The problem on this patch of the ribosomal protein S18 acetylase RimI-like enzyme from Actinomycetes is mixed chemistry. Leucines, prolines and alanines offer small nonpolar surfaces, but exposed backbone, several arginines and a glutamate lie among them. A binder has to cover the greasy parts without stranding polar groups away from water.

The target sequence, which may be one domain of the enzyme, is: MADPGAPGHNGSGHEAVERERGMDVRIRPMRDEDAPDLVRVSLAADTMFADAGVELPPDDPRTLLAHAERVLVAAGTDGRPCGLAATVTVDGLPHLEQIAVDPDHGRRGVGSALLAAVCAEAAARGHERLTLTTFRDLPWNGPWYLARGFAPLPRALWGPELARLWESEAPIRVRPRLVMARRTR

The starting minibinder, 63 residues long with two helices facing the site, is: SKEAELARMNREFKRFFRRLERAYRAIQKIDDPELKEEYRREADELAERLAEMKKRIEKKEEE

Structure prediction before any mutation:
């Protein structure tokens, strides 16, 4: 099963527009020793879906971590992960499979910092856009991404890998979902 | 020249794509579901034309 593609977890406390304490976290590549903490972060972030009445098929975060081509980690001052962003390649473009932020340790701005880092790396590698799939209406999903430069990407503009990914996600379309894209810069 | 024509086609594609992106963002914010769907259908028609433009660019690159 393809990753839900809807990280949404950074939205457990939607980013405040004032100065953030994002300086308390550093964004860095994943290390092997991070895996237990990242599994915990992913599972903790998933509670937001259940709290909103969205029942998703069971999923093992270790599958995401093994499948992802790139994992960035938000680490607190103690060096321990409190958030992650995982990407793969779909139709030659970076595809954001998940952003997850630990609701208990999340500071406002962690999800936005992770997204900014994903975009910066993609731009440095020459990619003009990135894609994702997400729930259209959950406040930490479609609306969150819409506010951060994403727009719905119509089916006419999907490549074949993105179309197949969408079909593989049928089991998680328990609420309306959409494909979105944004520019990396 | 082929190179100049491709550059022009790509600039036009990018201009239309950005305009379409802005349209979908605006449409997403419409509250009235019938009006939202009406505008979405119009934007989808433009998206189809943009997809056709992309195919023409790809064909030209192969020549």
């Amino acid at each position: 099963m393809a990753d839900p593609g809807a990280p949404g977890h950074n939205g457990s406390g939607h980013e405040a527009v004032e100065r953030e304490r994002g300086m308390d976290v550093r964004i860095r590549p994943m290390r092997d020793e991070d895996a237990p903490d990242l599994v915990r972060v992913s599972l903790a972030a998933d509670t937001m879906f259940a709290d909103a009445g969205v029942e998703l098929p069971p999923d093992d975060p270790r599958t995401l971590l093994a499948h992802a081509e790139r994992v960035l980690v938000a680490a607190g001052t103690d060096g321990r992960p409190c958030g992650l962003a995982a990407t793969v390649t779909v139709d030659g473009l970076p595809h954001l499979e998940q952003i997850a932020v630990d609701p208990d340790h999340g500071r406002r701005g962690v999800g936005s910092a992770l997204l900014a880092a994903v975009c910066a790396e993609a731009a440095a590698r020459g990619h003009e856009r990135l894609t994702l799939t997400t729930f259209r209406d959950l406040p930490w999903n479609g609306p969150w991404y819409l506010a951060r430069g994403f727009a719905p990407l119509p089916r006419a503009l999907w490549g074949p890998e993105l179309a197949r990914l969408w079909e593989s996600e049928a089991p998680i379309r328990v609420r309306p979902r959409l494909v979105m894209a944004r520019r990396t810069r | 020249s082929k190179e100049a024509e491709l550059a022009r086609m790509n600039r036009e594609f990018k201009r239309f794509f950005r305009r379409l992106e802005r349209a979908y963002r605006a449409i997403q914010k419409i509250d009235d579901p019938e009006l939202k769907e009406e505008y979405r259908r119009e934007a989808d028609e433009l998206a189809e034309r943009l997809a056709e433009m992309k195919k023409r660019i790809e064909k030209k690159e192969e020549e």

All structures and binding outcomes here are computed, not measured. Each design is built on and compared with the reference, meaning the best design so far.

## Design 1: Q28G

Binder Gln28, on helix 1, rests against target Leu146 and Pro152. As a variant of the reference, Q28G is a weaker predicted binder. It cannot be placed reliably on the target. Glycine removes the side chain and tends to loosen helices, either of which could be responsible.

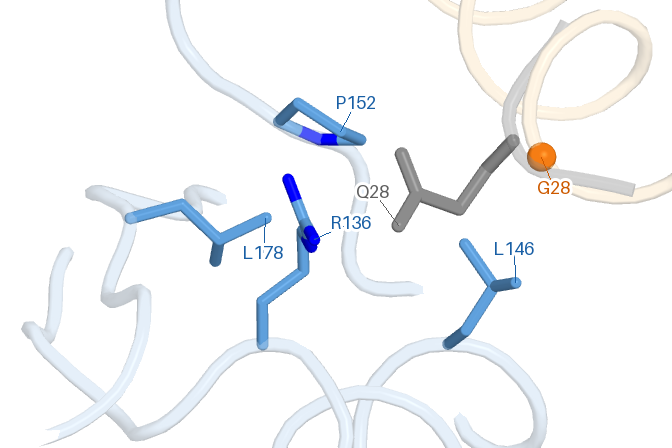
Q28G overlaid on the reference pose near target Leu146 and Pro152, with the old side chain gray, the new residue orange and target residues blue. Each close-up shows one of several predicted models, with close polar atoms joined by dashes; the discussion ignores those that don't recur across predictions.

## Design 2: R25W

Binder Arg25, on helix 1, lies against target Leu146 and Ala151 and hydrogen bonds to the backbone of Gly149. Under R25W, interaction with the target is predicted to be disfavoured. No dependable pose emerges. A rigid indole probably cannot copy arginine's combination of a flexible nonpolar stem and a tip rich in hydrogen bond donors.

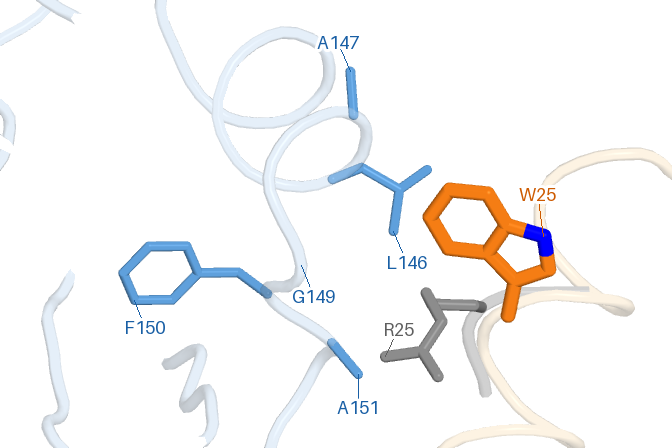
R25W overlaid on the reference pose beside target Leu146, Gly149 and Ala151.

## Design 3: K29Y

Binder Lys29, one turn further along, touches target Leu146. With K29Y in place, the target is predicted to be engaged worse than by the reference. Tyrosine might seem a natural partner for leucine, but the binding mode is uncertain, leaving no contacts to explain the loss.

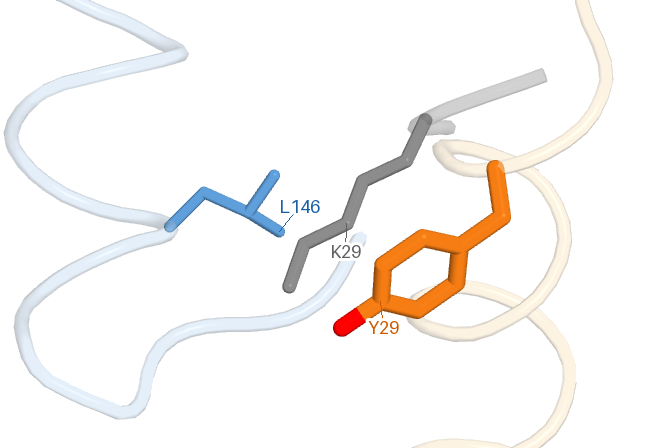
K29Y overlaid on the reference pose next to target Leu146.

## Design 4: R25F

This swap puts phenylalanine where binder Arg25 meets target Leu146, Ala151 and the Gly149 backbone. The variant is a weaker predicted binder than the reference, and its placement is unresolved. Phenylalanine's ring has no hydrogen bond donor, so this and the tryptophan result suggest that nonpolar bulk is a poor substitute here.

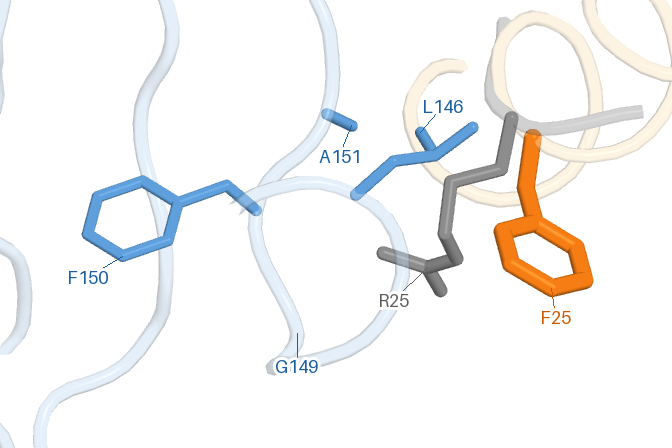
R25F overlaid on the reference pose near target Leu146, Gly149 and Ala151.

## Design 5: K14E, E48Y, L50F

On binder helix 1, Lys14 forms a salt bridge with target Glu128. On helix 2, Glu48 touches target Ala156 and Leu50 grazes Leu157. Under these swaps, the predicted interaction is disfavoured, with no trustworthy pose. K14E turns an attractive charge pair into a repulsive one, a plausible cause, though either new aromatic could also contribute.

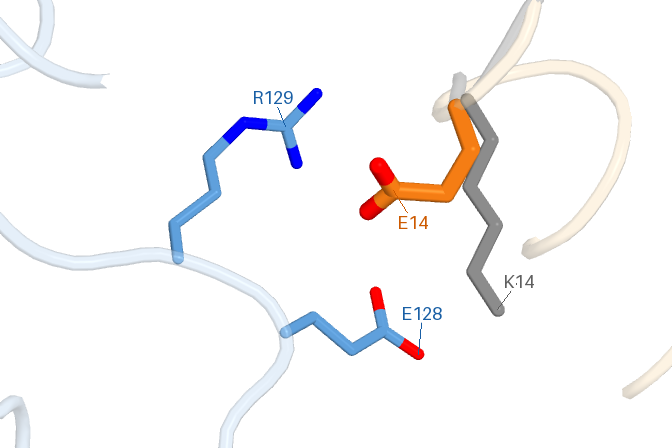
K14E overlaid on the reference pose beside target Glu128 and Arg129.

## Design 6: R18E, E21W, A47I

Binder Arg18 sits near the like-charged target Arg183, Glu21 pairs with target Arg129, and Ala47 touches target Pro154. With these swaps, the target is expected to be engaged worse than by the reference. The complex has no well-defined arrangement. R18E should relieve repulsion, but the lost salt bridge or added bulk may outweigh that. The starting design is still the reference.

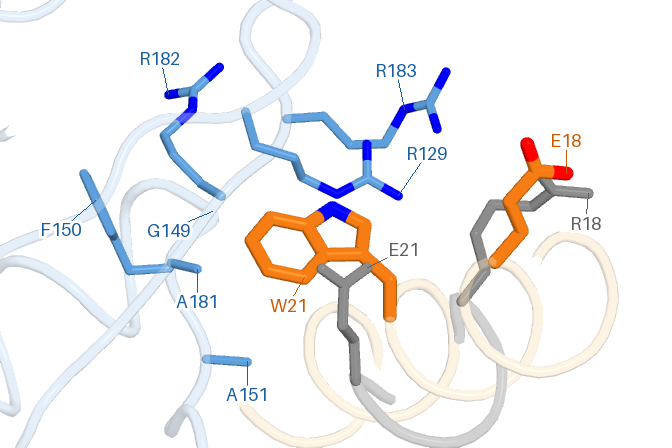
E21W and R18E, with target Arg129, Ala151 and Arg183 among the residues shown.

## Design 7: Q28Y

Tyrosine replaces binder Gln28, which touches target Leu146 and Pro152. Q28Y is a stronger predicted binder and becomes the reference.

Tyr28 keeps those contacts, reaches target Gly142, Leu178 and Arg136, and hydrogen bonds to the Arg136 backbone. The likely advantage is a ring that covers nonpolar surface while delivering a hydroxyl to a polar partner. Nearby, binder Leu20 now meets target Pro154, and Arg25 bonds to the backbone of target Leu146 and Phe150.

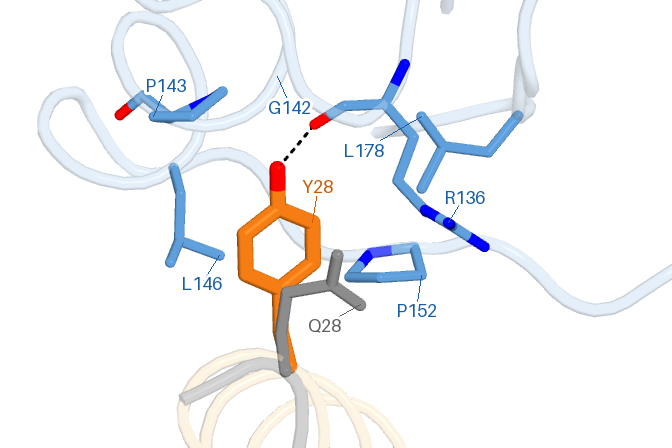
Q28Y among target Arg136, Gly142, Leu146, Pro152 and Leu178.

## Design 8: D44N

Binder Asp44, on helix 2, has no persistent contact with the target. Under D44N, the predicted interaction is strongly disfavoured. The pose becomes unreliable. The swap removes a negative charge with little change in shape, but the contacts do not explain so large an effect.

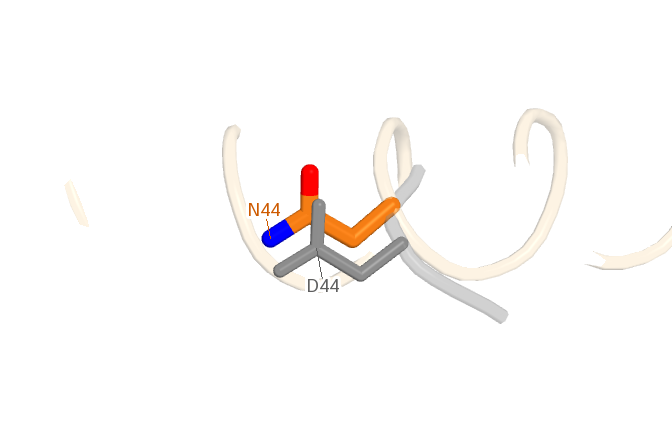
D44N, with no target residue close enough to draw.

## Design 9: L20T, Y24F, R25K

Binder Leu20 touches target Pro154, Tyr24 covers Pro152 and Pro154, and Arg25 contacts Leu146 and Ala151 while bonding to the Leu146 and Phe150 backbone. With these swaps, the target is predicted to be engaged far worse than by the reference. No convincing pose remains. Lysine keeps the charge without arginine's broad hydrogen bonding tip, which may matter, but the shorter Thr20 and the missing hydroxyl at 24 are also suspects.

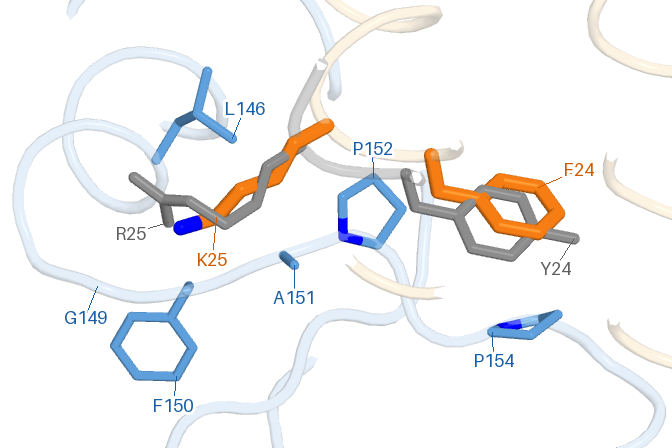
R25K and Y24F near target Leu146, Phe150, Pro152 and Pro154.

## Design 10: Y24R, R25Y, A51L

These swaps replace binder Tyr24 over the target prolines, Arg25 at the Leu146 and Phe150 backbone, and Ala51 against target Ala156. The variant is a much weaker predicted binder, with no settled position on the target. Losing Arg25 again fits the earlier results, although a charge over the prolines or crowding at Ala156 could contribute.

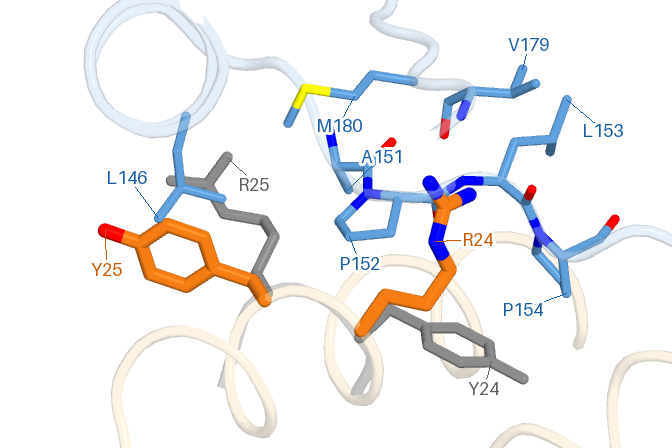
R25Y and Y24R overlaid on the reference pose near target Leu146, Ala151, Pro152 and Pro154.

## Design 11: R40E

Binder Arg40, on helix 2, makes no lasting target contact. Under R40E, the predicted interaction is strongly favoured, and this design becomes the reference.

Glu40 makes no lasting contact either, and the salt bridge between binder Glu21 and target Arg129 disappears, so contacts do not explain the gain. Less positive charge may suit an arginine-bearing site, or the swap may steady the binder's own fold.

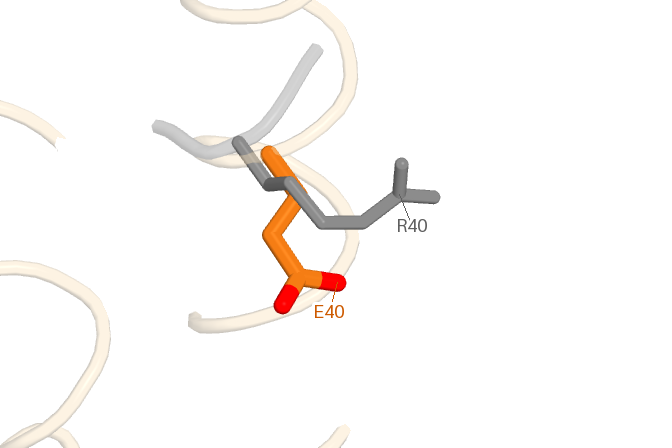
R40E, with no target residue within drawing range.

## Design 12: L35K

Binder Leu35, early in helix 2, has no regular target partner. With L35K in place, the target is predicted to be engaged about as well as by the reference, which is retained. Lys35 also stays off the interface. Its added charge appears harmless, so net charge alone is an incomplete guide.

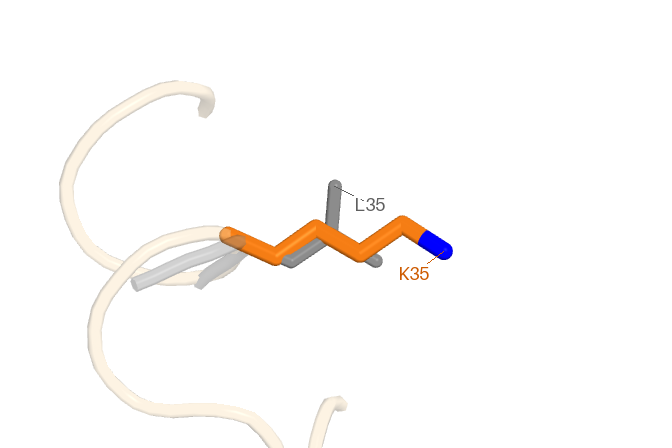
L35K, with no target residue near enough to show.

## Design 13: M9L, Y24M, L35K

Binder Met9 and Leu35 make no steady target contacts, while Tyr24 covers target Pro152 and Pro154. The variant is predicted to be about as effective a binder as the reference, and is not carried forward.

Met24 touches both prolines, suggesting that a flexible nonpolar chain can stand in for the ring. Leu9 and Lys35 stay off the target. Binder Lys29 loses target Leu146 and Ala51 loses Ala156, with no evident net cost.

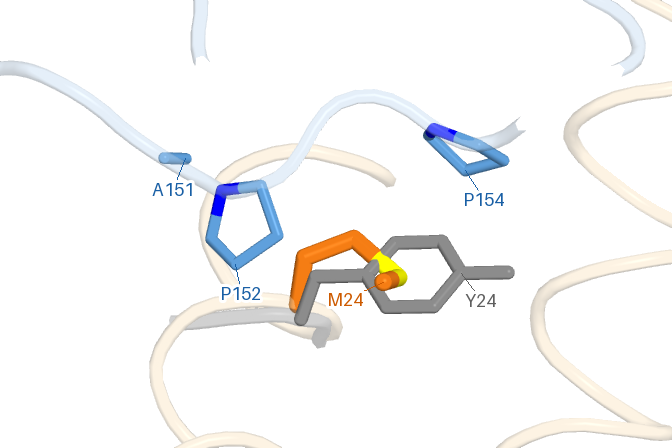
Y24M beside target Ala151, Pro152 and Pro154.

## Design 14: E21K

In the current reference, binder Glu21 rests against target Ala151. Under E21K, the predicted interaction is strongly disfavoured.

Lys21 still touches Ala151, but binder Tyr28 loses target Pro152 and Lys29 loses Leu146. A positive charge near target Arg129 may push helix 1 out of position, which would mean that charge matters here even without a salt bridge.

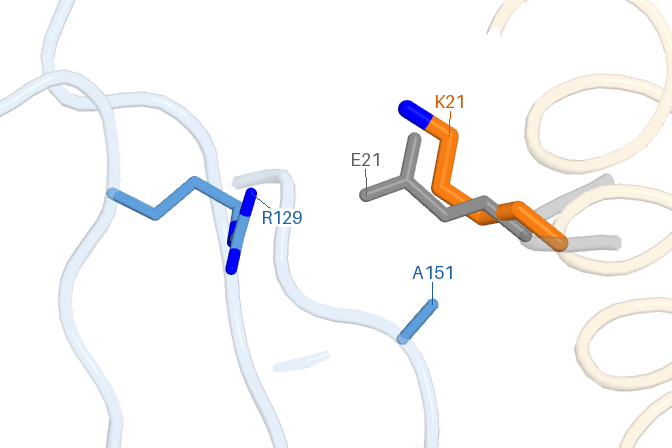
E21K near target Arg129 and Ala151.

## Design 15: N10R, Y24M, D44N

Binder Asn10 has no stable target contact, Tyr24 covers target Pro152 and Pro154, and Asp44 now just brushes Pro154. With these swaps, the target is predicted to be engaged better, and all three enter the reference.

Arg10 stays off the target, Met24 keeps both prolines, and Asn44 still only brushes Pro154. These contacts explain little, and no single swap can take the credit. D44N was very costly alone in an earlier reference, so its effect seems to depend on context.

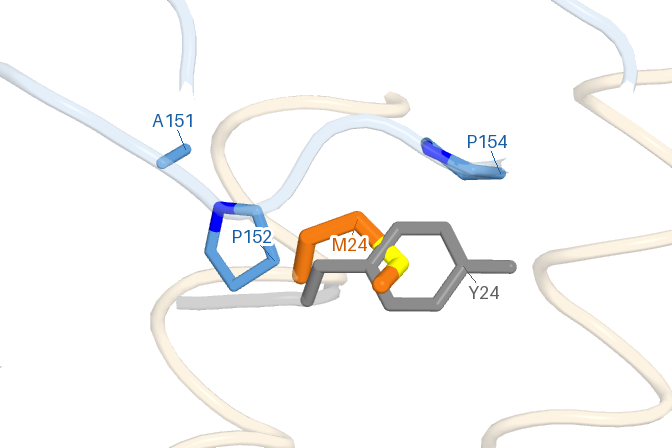
Y24M shown with target Ala151, Pro152 and Pro154.

## Design 16: R25V, E48V, A51I

Binder Arg25 touches target Leu146 and Ala151 and bonds to the Leu146 and Phe150 backbone, while Glu48 and Ala51 meet target Ala156. The variant is a much weaker predicted binder than the reference, and cannot be positioned with confidence. Valine cannot supply arginine's hydrogen bonds, and all three new residues are beta-branched, which may strain the helices.

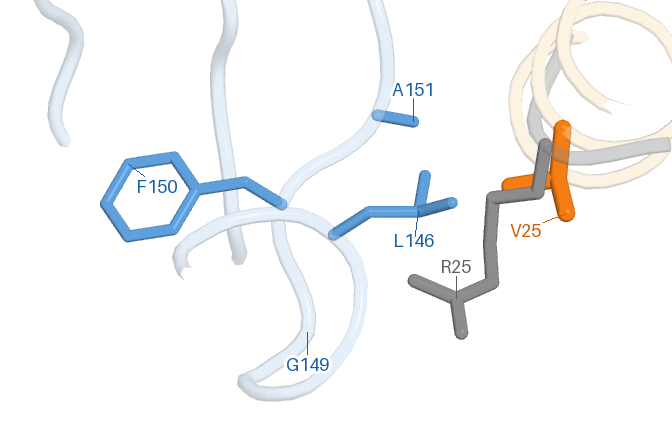
R25V near target Leu146, Gly149, Phe150 and Ala151.

## What this target wants

The best overall is design 15, carrying N10R, Y24M, Q28Y, R40E and D44N. It is predicted to bind far better than the start, with a confidently modelled interface.

Its sequence is: SKEAELARMRREFKRFFRRLERAMRAIYKIDDPELKEEYEREANELAERLAEMKKRIEKKEEE

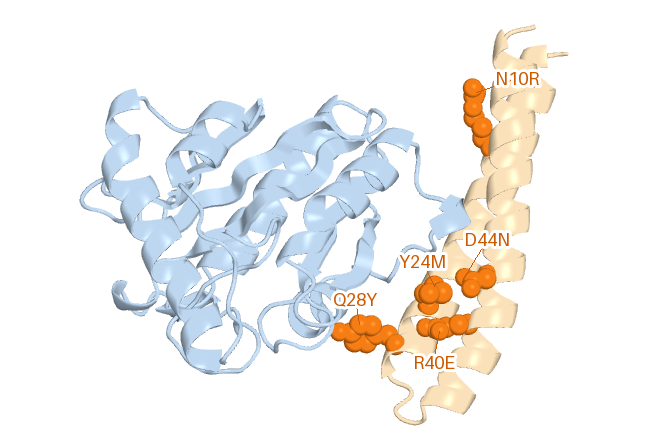
The whole final complex, with the target pale blue, the binder pale orange and side chains that differ from the start as orange spheres.

The predictions favor an interface centred on binder helix 1. Tyrosine at 28 covers the patch around target Leu146 and bonds to the Arg136 backbone, while arginine at 25 bonds to the Leu146 and Phe150 backbone. Tyrosine or methionine at 24, helped by Leu20, covers the target prolines. Binder Phe17 contacts target Arg129, Leu153 and Leu157, though it is never varied, and Lys14 pairs with target Glu128.

On binder helix 2, Ala47, Glu48, Leu50 and Ala51 meet target Pro154, Ala156 and Leu157. Away from the contacts, the predictions favor glutamate at 40, for reasons that remain unclear.

They argue against replacing Arg25 and against glycine at 28, tyrosine at 29 or lysine at 21. Reversing the charge at 14 and adding bulk to the helix 2 contacts also look risky, although those swaps are only tested in combinations.